Biochemist: What is the target, and where does the antibody Fv sit on it?

Structural biologist: It is a DUF4258 domain-containing protein from Bacteroidota. The site spans a helical stretch near the N-terminus and a basic patch near the C-terminus. All structures and binding outcomes here come from computation, not measurement.

Biochemist: The target sequence is: MNFEFSKHAIDQIEHRFISKEMVLSVVLHPDSIVDQDETTRIYSKLVDEDSKFYLYRVFVNYLKDPLVIITAYRTSKIKRYGY

The starting Fv, numbered sequentially along each chain, is: VH: EVQLVESGGGLIQPGGSLRLSCVVSGFTVSSYAMSWIRQAPGKGLEWVSVIGVSGSTYYADSVKGRFTISRDSSQNTLYLQMNSLRAEDTAVYYCARTGRDEQAWGQGTLVTVSS VL: DIQMTQSPSPLSASVGDRVTITCQASQDIIDVLNWYQQKPGKAPKLLIHDDDILYAGVPSRFSGSGSGTDFTFTISSLQPEDIATYYCQQRFNIPSTFGGGTKVEIK

Would heavy-chain A33E be considered an affinity-maturing change?

Structural biologist: Yes, it is predicted to mature affinity, and it becomes the current lead. Ala33 in CDR-H1 makes no steady contact, whereas Glu33 hydrogen-bonds to target His15, as light-chain Arg91 now does through an additional bond. A carboxylate plausibly suits the imidazole, which alanine cannot hydrogen-bond through its side chain.

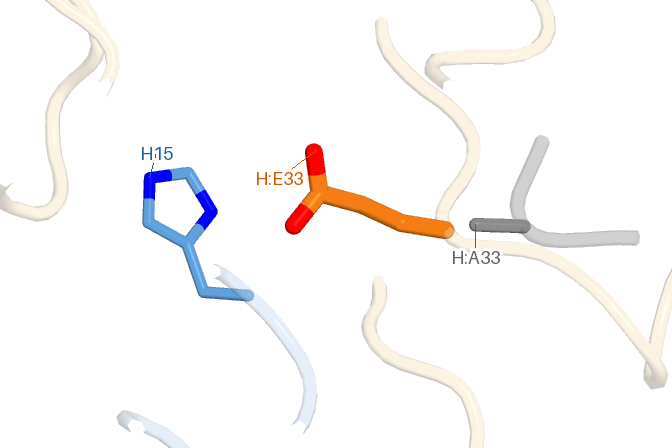
Heavy-chain A33E beside target His15, with the old side chain gray, the new one orange and target residues blue. Here and below, any dashes link polar atoms that lie close in one sampled model; some don't hold up in repeat predictions, and the text doesn't count them.

Biochemist: Tell me whether light-chain D31L+R91K affects binding.

Structural biologist: It seems to: predicted binding weakens sharply. In the current lead, Asp31 in CDR-L1 hydrogen-bonds to target Thr75 and the Ser76 backbone, while Arg91 in CDR-L3 bonds to target His15 and rests on Phe17. The variant has no reliable pose. Leucine cannot replace those polar bonds and lysine offers fewer than arginine, so either could be responsible.

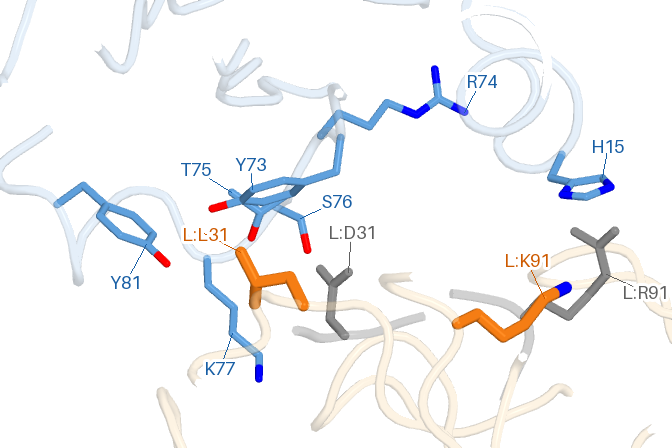
Light-chain D31L+R91K with target His15, Thr75, Ser76 and Lys77.

Biochemist: Does light-chain I30V+N93D do anything to binding?

Structural biologist: Yes, it strengthens predicted binding, and both edits carry forward. Val30 keeps isoleucine's packing against target Tyr73 and Thr75. Asp93 turns a hydrogen bond with target Arg16 into a salt bridge and also bonds to Gln12 and His15. The charge pairing may help, but neither edit is tested alone.

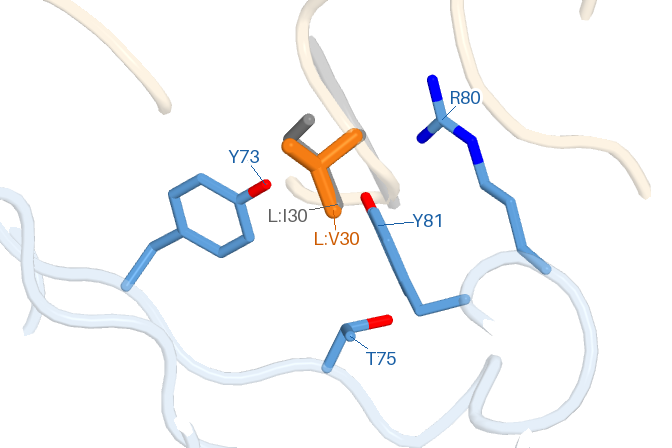
Light-chain I30V near target Tyr73 and Thr75.

Biochemist: Is heavy-chain G99K+R100E with light-chain V30D+D51Q worse than the current lead?

Structural biologist: Yes, it is predicted to be much worse. Heavy-chain Glu100 gains a salt bridge to target Arg74 but loses the Phe17 backbone bond, and Lys99 only grazes Phe17. Light-chain Asp30 trades its packing for a bridge to target Arg80, while Gln51 gives up the bridge to Lys77. Heavy-chain Ser54 also releases target Glu14. The new charge pairs apparently cannot offset the losses.

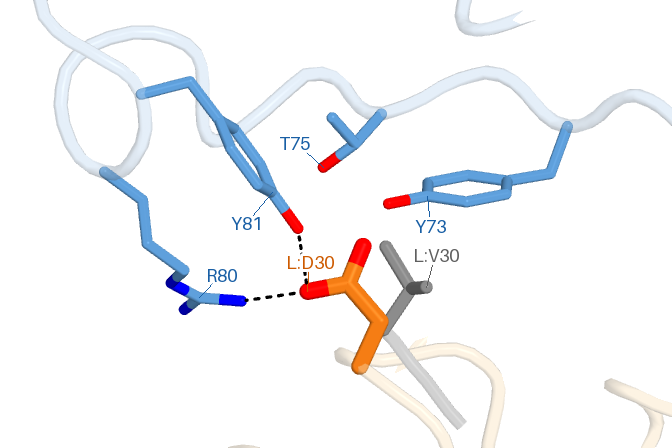
Light-chain V30D with target Tyr73, Thr75 and Arg80.

Biochemist: Would heavy-chain V53T+G99A with light-chain V30I+I94E mature affinity?

Structural biologist: No, predicted affinity erodes badly, and no pose can be trusted. Heavy-chain Val53 and Gly99 have little contact to lose, and light-chain Ile30 restores the starting residue. I suspect light-chain Glu94, which puts a charge where isoleucine packs against target His15, but that is inference.

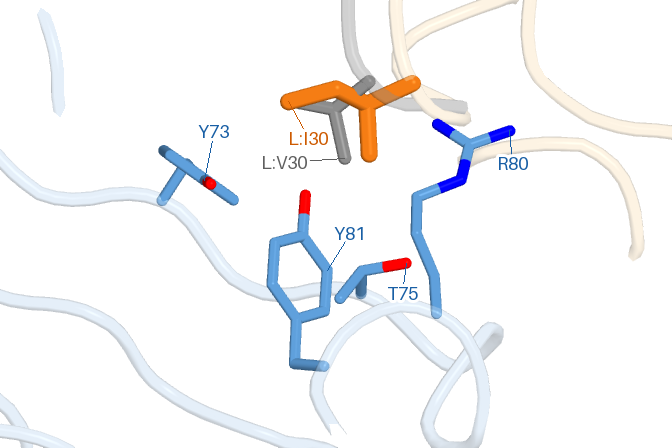
Light-chain V30I near target Tyr73 and Thr75.

Biochemist: Tell me whether heavy-chain T98I with light-chain S96T affects binding.

Structural biologist: It doesn't appear to in the prediction, so the current lead stays. Heavy-chain residue 98 skims target Phe17 either way. Light-chain Thr96 loses serine's hydrogen bond to target His15, and Asp93 loses its own, while heavy-chain Val53 gains packing on Glu14. These shifts may cancel.

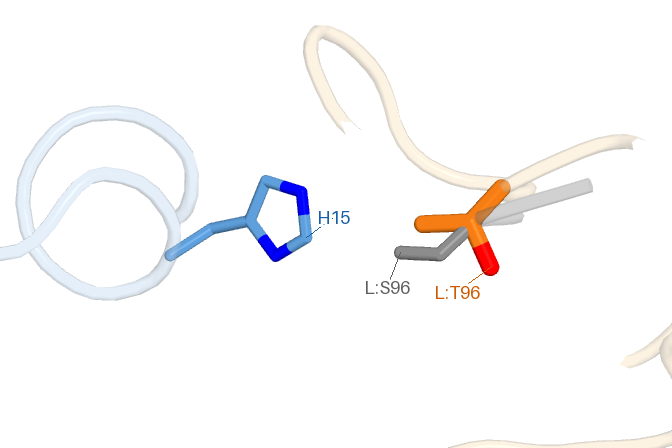
Light-chain S96T beside target His15.

Biochemist: Does heavy-chain G99V with light-chain D52Y do anything to binding?

Structural biologist: Yes, it weakens predicted binding. Heavy-chain Val99 remains peripheral. Light-chain Tyr52 in CDR-L2 bonds to target Lys52 and Ser76 and lies against Lys77, but aspartate's salt bridge to Lys77 is gone, as is one bond from light-chain Arg91 to His15. That lysine may prefer an acidic partner.

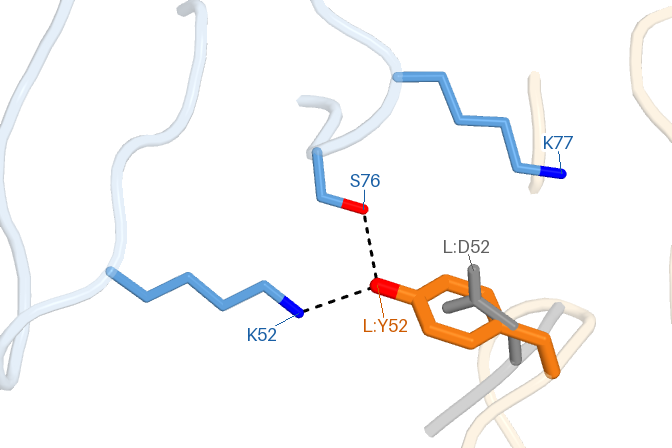
Light-chain D52Y with target Lys52, Ser76 and Lys77.

Biochemist: Is light-chain D31R+I94L worse than the current lead?

Structural biologist: Yes, far worse by prediction, with no dependable pose. Asp31 bonds to target Thr75 and sits against Lys77, where arginine would bring a like charge. Leu94 stays hydrophobic but changes the shape facing target His15. Charge repulsion is a plausible cause, though not an isolated one.

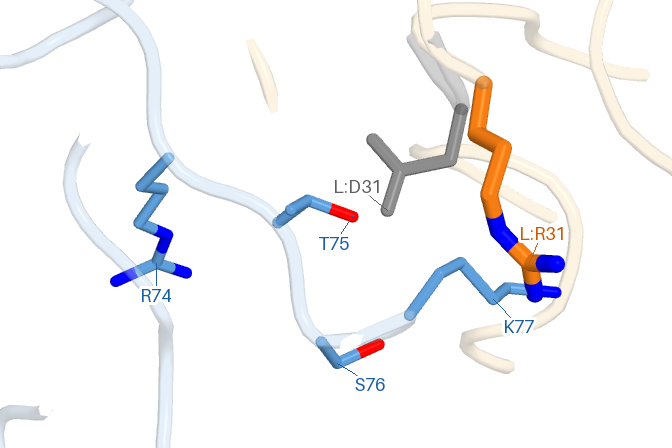
Light-chain D31R, laid onto the earlier design's pose, near target Arg74, Thr75, Ser76 and Lys77.

Biochemist: Would heavy-chain E33Q+R100L count as affinity-maturing?

Structural biologist: No, modelled affinity falls steeply. Gln33 leans on target Phe17 instead of bonding to His15, and light-chain Arg91 loses a His15 bond too. Leu100 in CDR-H3 still touches target Phe17 but drops the backbone bond and the Arg74 contact. Nonpolar packing seems a poor substitute for these polar links.

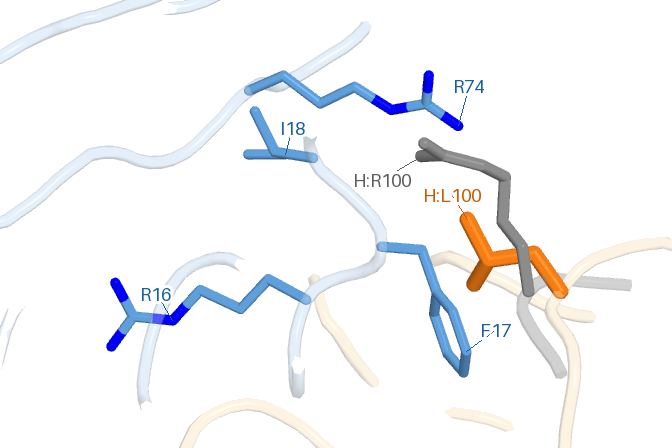
Heavy-chain R100L with target Phe17 and Arg74.

Biochemist: Tell me whether heavy-chain G52F+T98M+G99K with light-chain I94V affects binding.

Structural biologist: It seems to: predicted binding improves, and this becomes the current lead. Where glycine hardly reaches the target, heavy-chain Phe52 in CDR-H2 covers Asp11, Glu14 and His15. Heavy-chain Met98 now packs against target Phe17, Lys99 stays marginal, and Ser54 switches its bonding from Glu14 to Asp11. Light-chain Val94 keeps the His15 contact. The ring probably fills empty space, though the credit is shared.

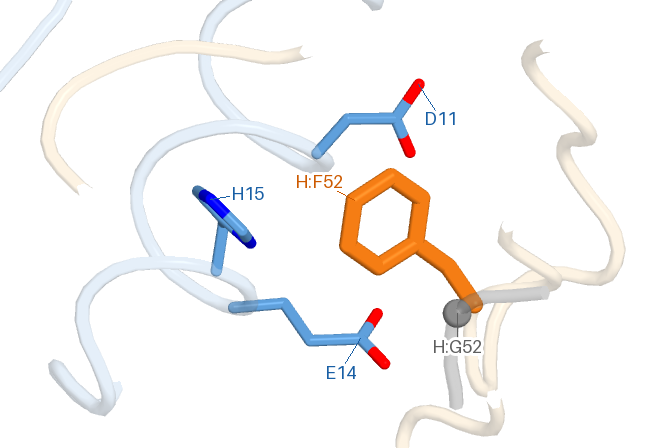
Heavy-chain G52F with target Asp11, Glu14 and His15.

Biochemist: Does light-chain F92W do anything to binding?

Structural biologist: Not really, it is predicted to be neutral and isn't kept. Both rings lie against target Arg16 and Tyr73, and both residues bond to Arg16 through their backbone. Light-chain Asp31 regains a bond to target Ser76, but the larger ring finds no new partner.

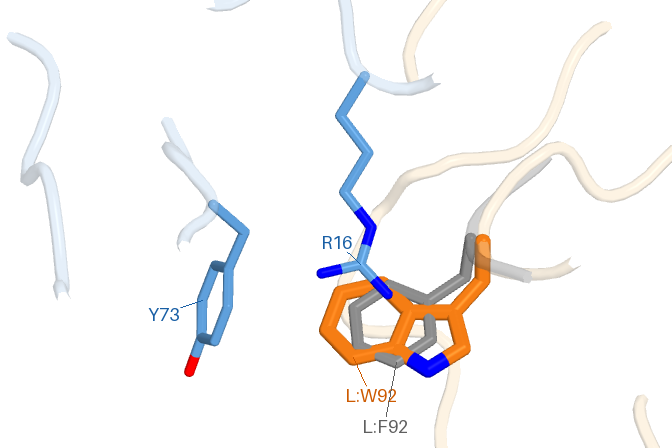
Light-chain F92W beside target Arg16 and Tyr73.

Biochemist: Is heavy-chain V53T with light-chain P95K worse than the current lead?

Structural biologist: No, it is predicted to be better, and both edits stay. Heavy-chain Thr53 keeps valine's packing and backbone bond to target Glu14, and its hydroxyl adds another bond. Heavy-chain Glu33 and Tyr58 gain bonds to target Glu14 and His8, respectively. Light-chain residue 95 has no steady contact either way, though replacing proline could alter the loop. Light-chain Asp93 loses its links to target Gln12 and Arg16, so that salt bridge looks dispensable.

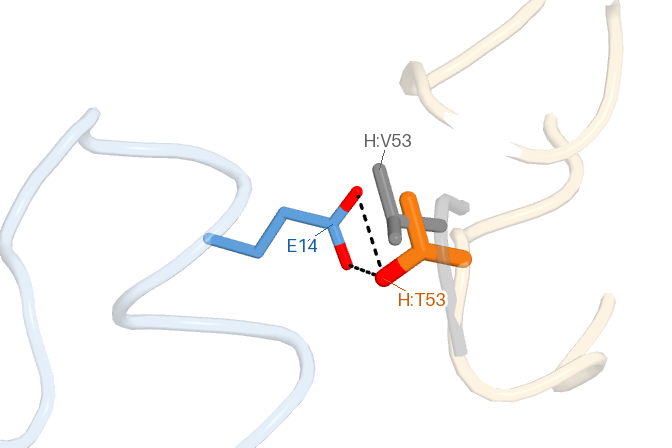
Heavy-chain V53T beside target Glu14.

Biochemist: Would light-chain D51R+R91K+D93T+S96G mature affinity?

Structural biologist: No, expected affinity drops a long way. Arg51 bonds to target Ser76 but sets a positive charge beside Lys77, and both Lys77 salt bridges vanish. Lys91 loses some of arginine's bonding to target His15 and its Phe17 packing. Gly96 cannot bond to His15 as serine does, while Thr93 keeps the backbone bond. Damage at both ends of the site probably adds up.

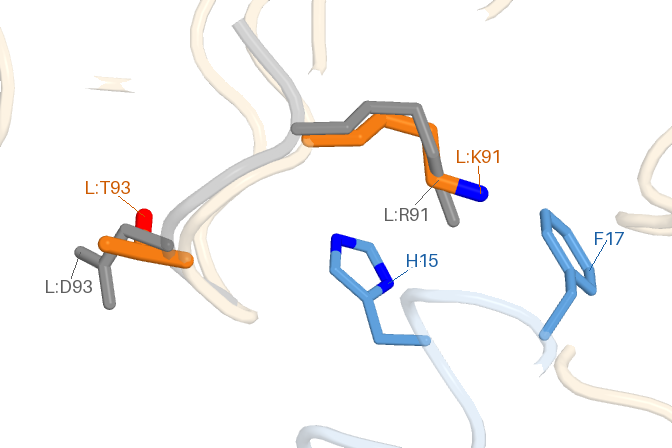
Light-chain R91K+D93T with target His15 and Phe17.

Biochemist: Tell me whether heavy-chain Y32F+M98A affects binding.

Structural biologist: It doesn't appear to, as modelled, and the current lead stands. Residue 32 only brushes target Glu14 with or without its hydroxyl. Ala98 packs against target Phe17, which methionine only skims in the current lead, so a long side chain seems unnecessary there.

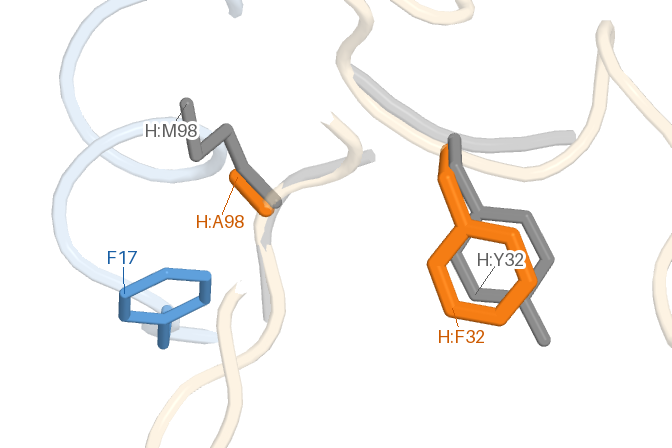
Heavy-chain Y32F+M98A near target Phe17.

Biochemist: Does heavy-chain T53N with light-chain R91N+D93F+V94T do anything to binding?

Structural biologist: Yes, it greatly weakens predicted binding. Heavy-chain Asn53 lacks threonine's side-chain bond to target Glu14. Light-chain Asn91 still bonds to target His15 but no longer packs against it or Phe17, and Phe93 retains the backbone bond. Light-chain Thr94 gives up valine's snug contact with target His8, Gln12 and His15. The fit around the helix appears to loosen.

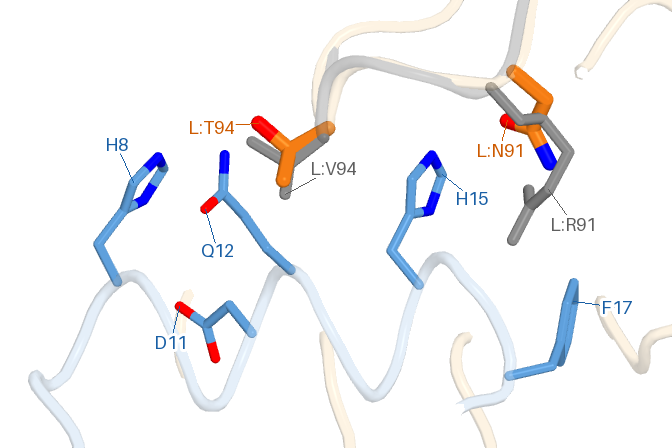
Light-chain R91N+V94T with target His8, Gln12, His15 and Phe17.

Biochemist: Is heavy-chain R100E with light-chain F92Y worse than the current lead?

Structural biologist: No, it is predicted to be equivalent, so nothing carries forward. Heavy-chain Glu100 replaces a like-charge approach to target Arg74 with a salt bridge and keeps its Phe17 packing, but loses the backbone bond. Light-chain Tyr92 holds target Arg16 while leaving Tyr73. Gains and losses may balance, and R100E alone probably does not explain the earlier steep drop.

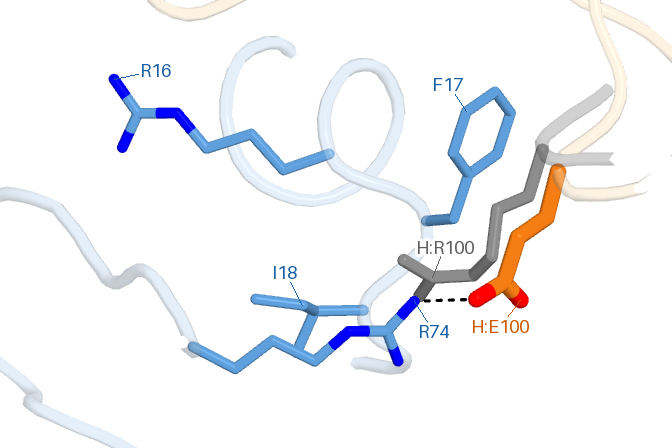
Heavy-chain R100E with target Phe17 and Arg74.

Biochemist: Which design comes out best?

Structural biologist: The one carrying heavy-chain A33E+G52F+V53T+T98M+G99K and light-chain I30V+N93D+I94V+P95K. It has a confidently modelled interface and is predicted to bind far better than the start: VH: EVQLVESGGGLIQPGGSLRLSCVVSGFTVSSYEMSWIRQAPGKGLEWVSVIFTSGSTYYADSVKGRFTISRDSSQNTLYLQMNSLRAEDTAVYYCARMKRDEQAWGQGTLVTVSS VL: DIQMTQSPSPLSASVGDRVTITCQASQDIVDVLNWYQQKPGKAPKLLIHDDDILYAGVPSRFSGSGSGTDFTFTISSLQPEDIATYYCQQRFDVKSTFGGGTKVEIK

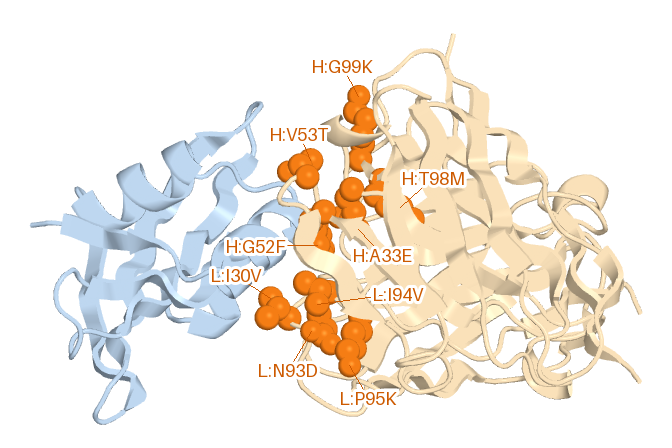
The whole final complex, with the target pale blue, the binder pale orange and side chains that differ from the start as orange spheres.

Biochemist: What does this target want from a binder?

Structural biologist: The predictions favor surrounding target His15 with polar partners, heavy-chain Glu33 and light-chain Arg91, plus a branched hydrophobe such as light-chain Val94. Along the same helix, they favor heavy-chain Phe52 for packing and the hydroxyls of Thr53, Ser54, Ser56 and Tyr58 for target Glu14, Asp11 and His8.

At the basic patch, they favor light-chain aspartates: Asp31, Asp51 and Asp52 around target Lys77, and Asp28 facing Arg80. Light-chain residue 30 suits a small hydrophobe against target Tyr73 and Thr75, and residue 92 an aromatic ring against Arg16. Heavy-chain positions 32, 98 and 100 tolerate some change.

The predictions disfavor removing those acids, placing positive charge near target Lys77, replacing light-chain Arg91 or making light-chain residue 94 polar. Those warnings all come from combined edits, so each is an inference.